# Designing a nanobody against an ACT domain-containing protein

The starting design is a 114-residue nanobody that sits across strands and a loop of its target, an ACT domain-containing protein, using all three of its binding loops (CDRs) and part of its framework. Every structure and binding outcome here is computed, and none comes from a measurement.

Target, possibly one domain of the protein: MIIKQLSVFLQNELGRLEEVTDILYKHSINISALCIAETAEYGVLRMIVSDIEKAAEVLKDEDFSVKITNVICMETPDVPGELHKALKVLSAQGINLSYMYGYSNGGTARLILKVSDPEKAMELLK

Starting nanobody: DVQLQESGGGLVQAGGSLRLSCAASGSISDFAIIGWWRQAPGKEREFVARIFGPTDTKLADSVKGRFTISIDSAENTLALQMNRLKPEDTAVYYCFALDDGEYWGQGTQVTVSS

A model of the two together, with the target as the first chain:
Amino acid sequence: MIIKQLSVFLQNELGRLEEVTDILYKHSINISALCIAETAEYGVLRMIVSDIEKAAEVLKDEDFSVKITNVICMETPDVPGELHKALKVLSAQGINLSYMYGYSNGGTARLILKVSDPEKAMELLK
Amino acid sequence: DVQLQESGGGLVQAGGSLRLSCAASGSISDFAIIGWWRQAPGKEREFVARIFGPTDTKLADSVKGRFTISIDSAENTLALQMNRLKPEDTAVYYCFALDDGEYWGQGTQVTVSS
């Protein structure tokens, strides 16, 4: 399914990650998935949250740079080759995967995928 | 793959002006962050200026009041207007873009003579 991801851009600022999580906690916003990507000059915190519009608003009020992005949330069997099969379908149809994160909890994996064409990717993966 | 191409560097006397330009192969307005970093010989790369979204700009303290960053949507270019240049502004200037990934140009040399 297509869902909304919140990205927070953290430029060379000590302690700002803890501040982000504290703000979300204080506004009763749950984080159901996250990852952090390091670039040369930025940390990019990517999150799936329980109330993305409120999360974006409260973080903007605290002078954080935030962006809302459409991503794919998918489940795949947690067996060898199943993720590869899904990714092969996307690449064969010219859909680029920018990044992926998620986890496996016995039997299935839940994955968040940023792709070049989310609507086409959803058609291909059903 | 995003490609970034800088232009407008060169040699200028102290107190002079230069305008750097960065052309992108994709739409510049789609990046979360686009900006300029520089590296002087023997020094670490340092932040100069960036735009977050269409209107949120930030400049390094060392260039505030002298440099202006802007996007020309019609030309699909990022610009850095550099006024009152100092010898300490001598560096290679890199165009930088960030969204899903990080992208850098090849750099353009700016040399400020006294």

Numbering runs sequentially along each chain, without an antibody scheme. Binder A32, I33, F52 and L98 gather around target F9, while binder I33, W37, F96 and L98 meet target Y42. Salt bridges join binder R45, D99 and D100 to target E41, K67 and K114, respectively. Each variant makes substitutions in the current lead, the best nanobody so far, and is compared with it.

1. What happens with A32M in CDR1 and G53S in CDR2? Prediction: affinity is much lower. Binder A32 rests against target F9, while G53 has no regular partner. Methionine needs more room than alanine, and serine restricts the backbone more than glycine. Either could disturb this fit, but the variant cannot be placed reliably on the target, so the cause is uncertain.

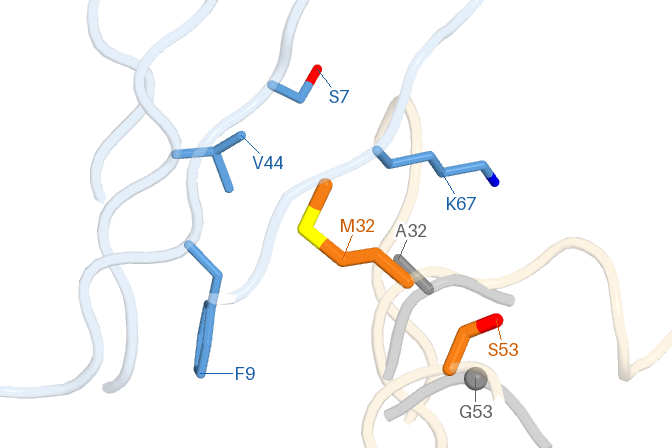
A32M and G53S near target S7, F9, V44 and K67, with old side chains gray, new ones orange and target residues blue. Here and below, any dashes link polar atoms that lie close in one sampled model; only those that persist from model to model count as bonds in the text.

2. How about A32S, F52Y and D99H, one in each CDR? Prediction: this gives far lower affinity. In the starting design, A32 and F52 touch target F9, with F52 also reaching S65 and V66, and binder D99 pairs with target K67. Adding hydroxyls to a nonpolar patch while removing a negative charge may be costly, though no dependable pose emerges to confirm it.

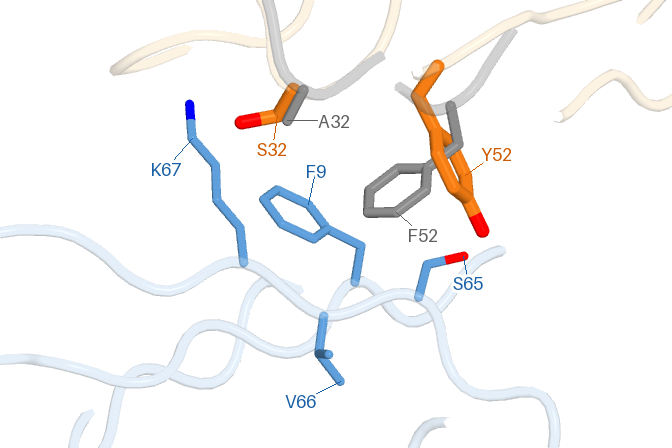
F52Y and A32S, overlaid on the earlier pose, with target F9, S65, V66 and K67.

3. What follows from F52D together with D99P and D100S? Prediction: affinity ends up much lower, and the binding arrangement is unresolved. A charge replaces the ring beside target F9, and CDR3 gives up the acids that pair with target K67 and K114. Proline also constrains the loop. Any of these could contribute.

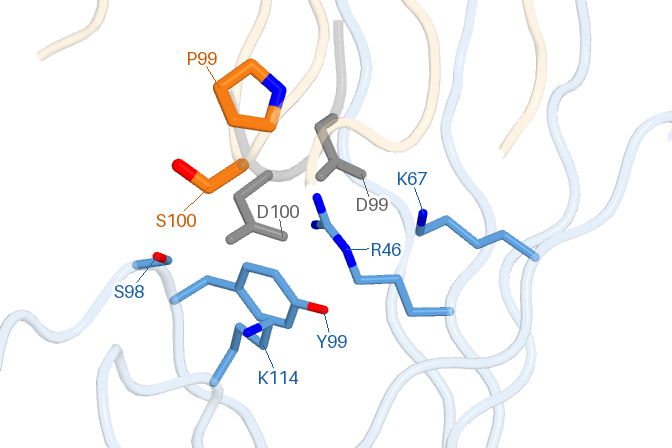
D100S and D99P with target R46, K67, S98, Y99 and K114.

4. Where does A32M combined with F52L leave us? Prediction: affinity is lower, so the starting design remains the current lead. Both original side chains lie against target F9, and both replacements are hydrophobic. Shape may therefore matter as well as chemical class, but the modelled complex is too uncertain to reveal the new contacts.

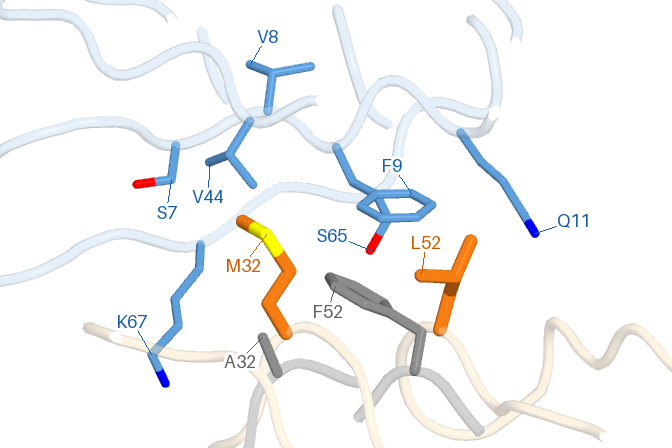
A32M and F52L with target residues including F9, Q11, S65 and K67.

5. What if F52L comes with T57I in CDR2 and G101E in CDR3? Prediction: affinity is higher, and all three substitutions enter the current lead. The nanobody shifts, so that L52 keeps target F9 but meets L10 and Q11 in place of S65 and V66. Where glycine had no lasting contact, E101 forms a salt bridge with target K114. Binder position 57 stays unengaged. Elsewhere, binder F47 and R50 reach target E41 and binder D56 hydrogen-bonds to Q11, while D99 loses its bridge to target K67. The added charge pair plausibly helps, but its effect cannot be separated from the rest.

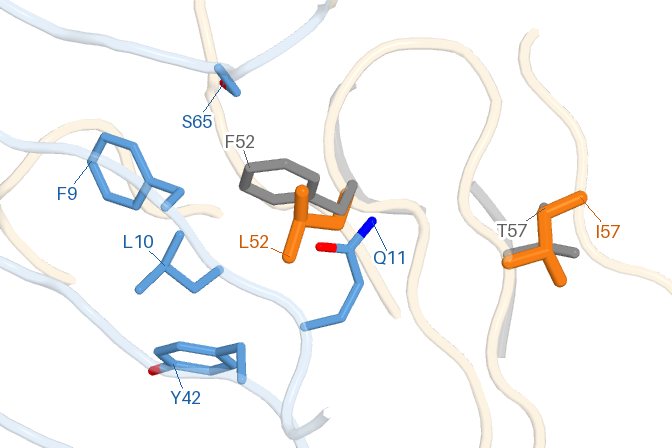
F52L and T57I, with the old binder overlaid on the new pose, beside target F9, L10, Q11, Y42 and S65.

6. How does the current lead respond to S29D and I33M in CDR1, plus T55K in CDR2? Prediction: it has lower affinity, and the substitutions are dropped. M33 touches target Y42 just as isoleucine does, and binder positions 29 and 55 have no consistent partner before or after. Backbone hydrogen bonds to target K67 and S65 appear, but binder F96 leaves Y42 and D100 loses its hydrogen bond to target S7. The cost may thus be indirect.

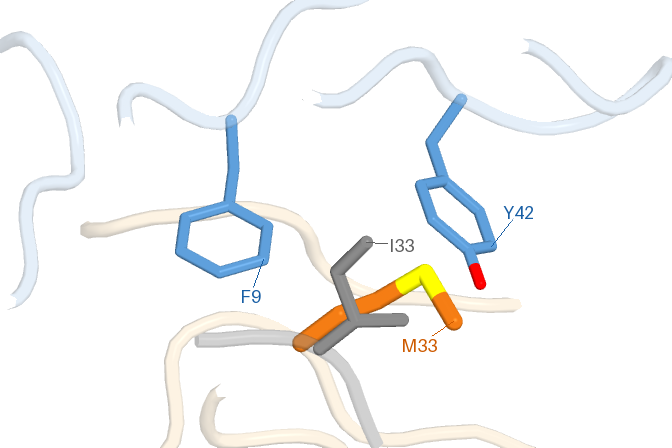
I33M beside target F9 and Y42.

7. What do A32M and G53S do on the current lead? Prediction: affinity comes out higher, and both are kept. Alanine touches only target F9, whereas M32 spreads over S7, V8, F9, S65, V66 and K67, and its backbone hydrogen-bonds to S65. Binder S53 has no persistent contact, and I33 moves from target Y42 to F9. The flexible methionine looks like the main contributor, though it is not tested alone. This same pair loses in the first variant, which suggests that the shifted pose now makes room for it.

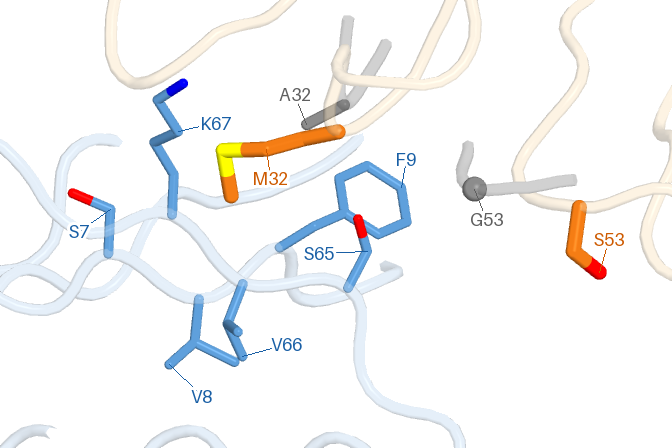
A32M and G53S with target S7, V8, F9, S65, V66 and K67.

8. Which way does affinity move with E101Y and E102I in CDR3? Prediction: it is far lower. In the current lead, E101 bridges to target K114, hydrogen-bonds to S98 and touches Y99, while binder E102 hydrogen-bonds to target Y42. Tyrosine lacks the charge, and an isoleucine side chain cannot hydrogen-bond. Losing that polar chemistry is a reasonable explanation, although the variant has no trustworthy placement.

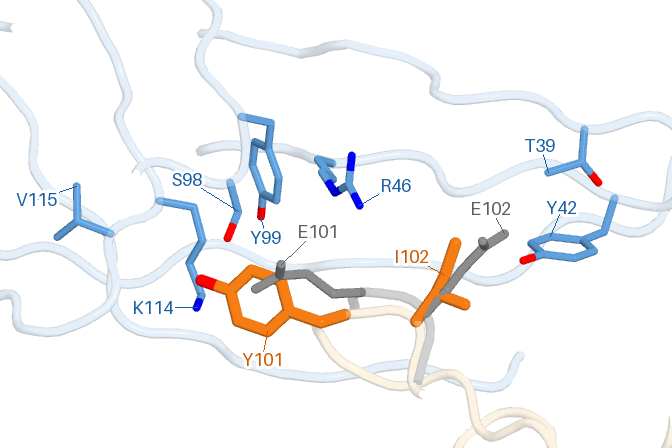
E101Y and E102I, overlaid on the earlier pose, with target residues including Y42, S98, Y99 and K114.

9. What should we expect from M32T, K58H and E102M, spread across the CDRs? Prediction: much lower affinity results, with no clear binding geometry. Short, branched threonine probably cannot cover the target strands as M32 does, and methionine is a poor stand-in for the hydrogen bond from E102 to target Y42. Binder K58 only grazes target Q11 and E41, so its share is hard to judge.

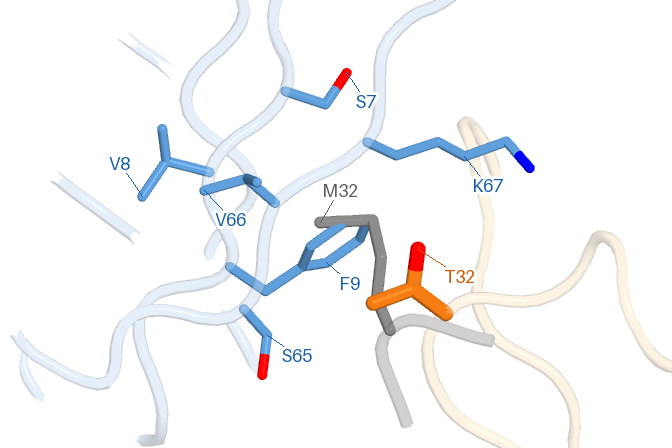
M32T with target S7, V8, F9, S65, V66 and K67.

10. And L52E in CDR2 with E102D in CDR3? Prediction: the variant is lower in affinity. E52 still touches target F9 but loses leucine's contact with S65, while the shorter D102 keeps the hydrogen bond to target Y42. Binder M32 also loses its backbone bond to S65. A carboxylate beside a nonpolar ring seems the likelier liability, though the two substitutions are not separated.

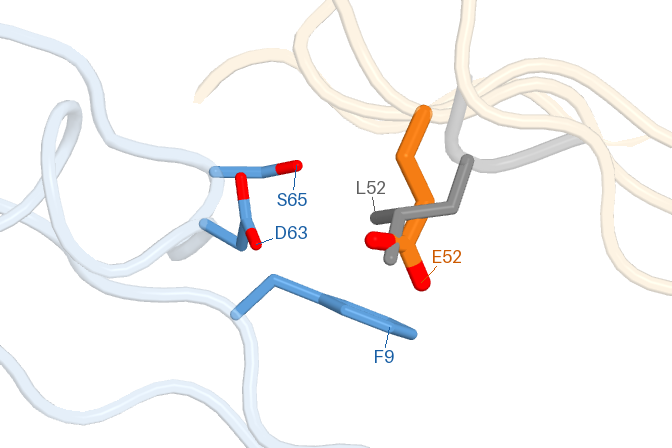
L52E near target F9, D63 and S65.

11. What comes of M32P alongside L52F, which restores the original residue there? Prediction: affinity is much lower. Of the broad target surface under methionine, proline retains only F9, and the backbone hydrogen bond to S65 disappears. Proline is compact and has no backbone NH to donate, which may explain both losses. F52 reaches target F9, L10 and Q11, and its own effect is unclear.

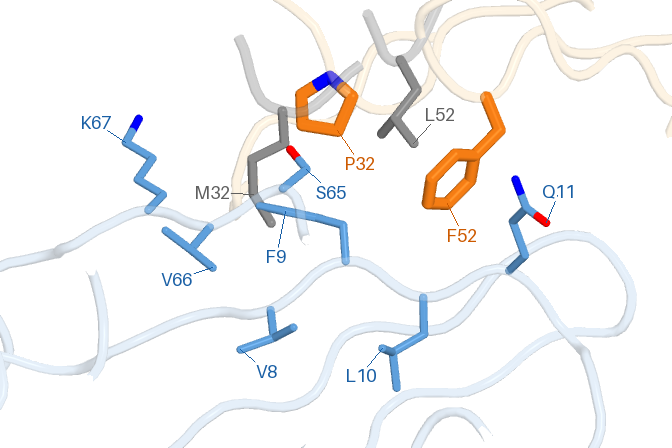
M32P and L52F with target residues including F9, L10, Q11 and S65.

12. How does CDR3 take L98G, D100E and E101G? Prediction: affinity falls far lower, and the pose becomes uncertain. The glycines remove the side chain of L98, which lies against target F9, Y42 and V44, and that of E101, which pairs with target K114. D100E keeps its charge but lengthens a residue bonded to target Q5, S7, R46 and Y99. Lost contacts, altered reach and a floppier loop are all possible causes.

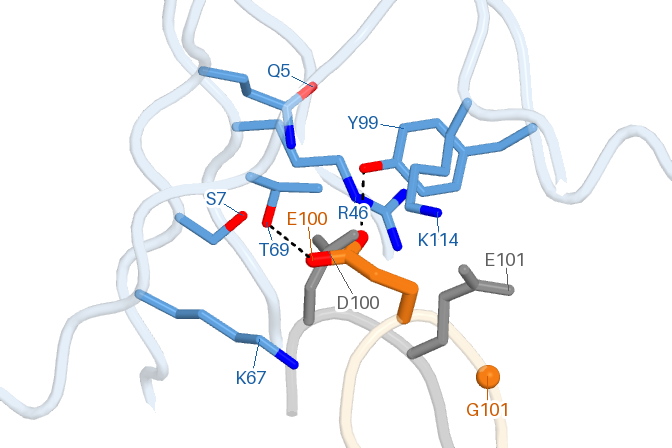
D100E and E101G with target residues including Q5, S7, R46, Y99 and K114.

13. What about L52I together with the framework-adjacent CDR3 substitution F96R? Prediction: this pair has much lower affinity. R96 preserves phenylalanine's contact with target Y42, adds a hydrogen bond to it and forms a salt bridge with E41. I52 keeps target F9 but not S65, and binder F47 leaves E41. These contacts do not readily explain so large a drop. The cost of shielding arginine from water, or isoleucine's different branching, may matter.

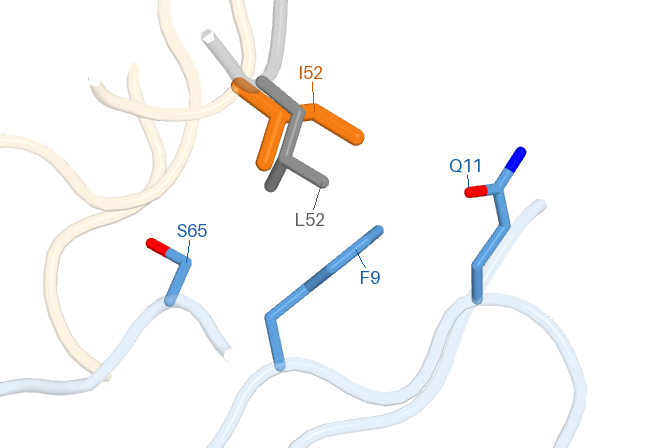
L52I beside target F9, Q11 and S65.

14. What is the effect of I33M in CDR1 with D100Y in CDR3? Prediction: affinity is far lower. M33 adds target Y42 to the existing contact with F9. Y100, however, touches only target T69, giving up aspartate's hydrogen bonds to Q5, S7 and Y99 and its salt bridge with R46. A bulky neutral ring appears ill suited to this polar site.

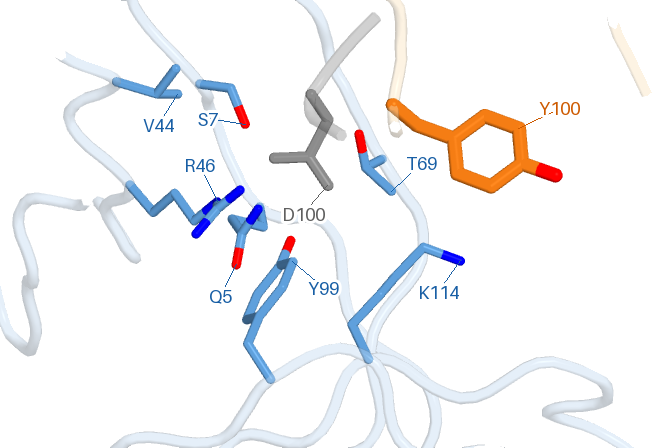
D100Y with target residues including Q5, S7, R46, T69 and Y99.

15. What if I33M is paired with D56S in CDR2? Prediction: higher affinity makes this the current lead. M33 again spans target F9 and Y42, while neither residue at binder position 56 holds a contact. Framework W37 gains contact with target E41 and Y42, although L52 slips off target S65. This points to D100Y as the likely burden in the previous variant. Still, I33M appears in both winning and losing combinations, so the credit belongs to the pair.

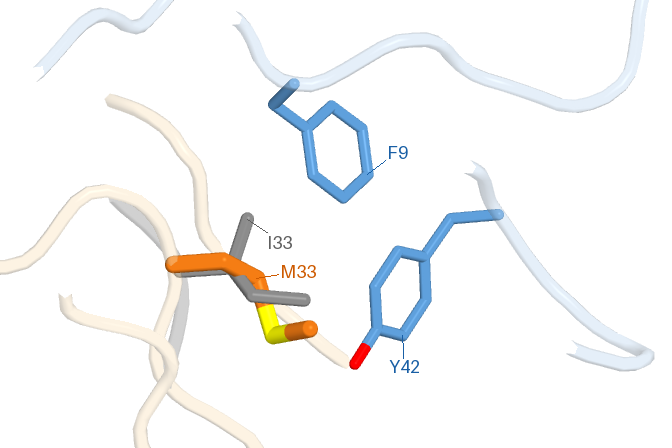
I33M with target F9 and Y42.

16. How do D30T, L52W and D100E, one per CDR, fare together? Prediction: affinity is much lower. T30 makes a backbone hydrogen bond to target K67, which aspartate only brushes, and W52 extends beyond target F9 to Q11 and S65. E100 keeps its bonds to target S7 and Y99 but loses Q5 and R46, and neighboring binder E101 loses its bridge to target K114. The longer acid may fit poorly despite its matching charge, though the bulky tryptophan could also be responsible.

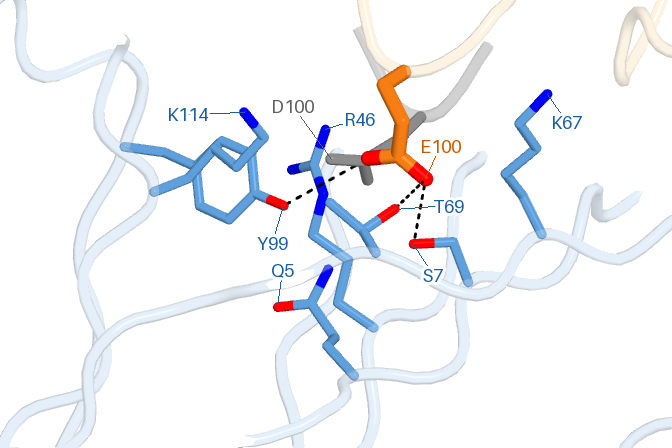
D100E with target Q5, S7, R46, K67, T69, Y99 and K114.

17. What do L98F and E101L in CDR3 bring? Prediction: they give lower affinity, and neither is kept. F98 touches target Y42 and V44, as leucine does. L101 lies against target Y99 and K114, but lacks glutamate's hydrogen bond to S98 and salt bridge with K114. Binder D100 also loses its bond to target Q5. Nonpolar contact seems not to repay the lost polar interactions, although the larger ring may share the cost.

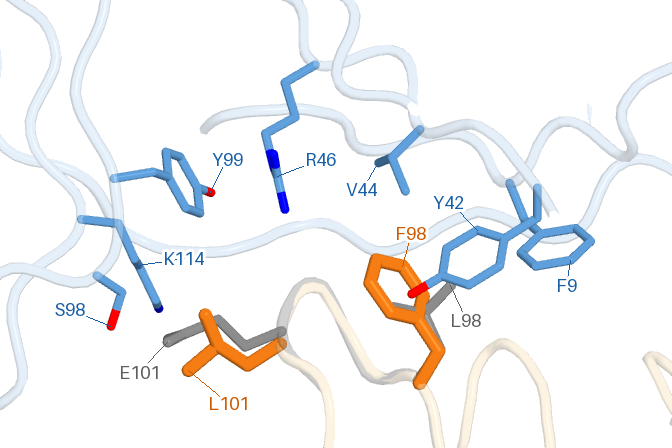
E101L and L98F with target residues including Y42, V44, S98, Y99 and K114.

The best design overall is variant 15, which carries A32M, I33M, F52L, G53S, D56S, T57I and G101E. Its predicted affinity is much higher than that of the starting design, and its interface is modelled with confidence.

Final nanobody: DVQLQESGGGLVQAGGSLRLSCAASGSISDFMMIGWWRQAPGKEREFVARILSPTSIKLADSVKGRFTISIDSAENTLALQMNRLKPEDTAVYYCFALDDEEYWGQGTQVTVSS

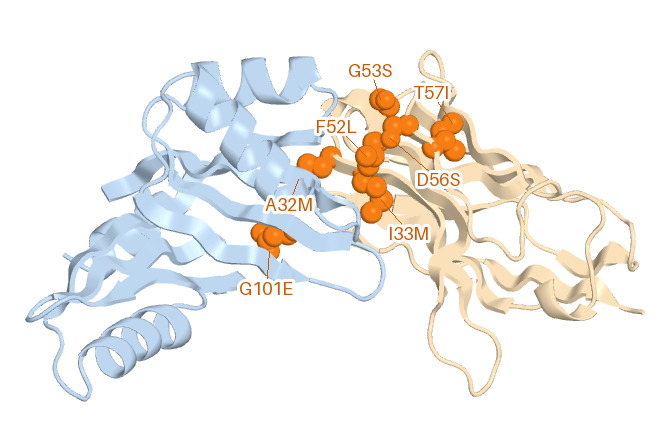
The whole final complex, with the target pale blue, the binder pale orange and side chains that differ from the start as orange spheres.

What, then, does this target want from a binder? Around target F9 and Y42, the predictions favor fitted hydrophobic side chains. Binder M32 covers the strands near F9, M33 spans both rings, L52 flanks F9, and W37, F96 and L98 meet Y42. Nearby, binder R50 hydrogen-bonds to target Q11, and binder K58 pairs with target E41.

For the polar surface, the predictions favor an acidic CDR3. Binder D99 pairs with target K67, the short D100 fits among target Q5, S7, R46 and Y99, E101 reaches target S98 and K114, and E102 hydrogen-bonds to target Y42.

They disfavor combinations that remove those acids, lengthen D100, shorten M32, or put a charge at binder position 52 or 96. Because every variant combines substitutions, these preferences are inferences, and they depend on context: A32M with G53S lowers predicted affinity in one background and raises it in another.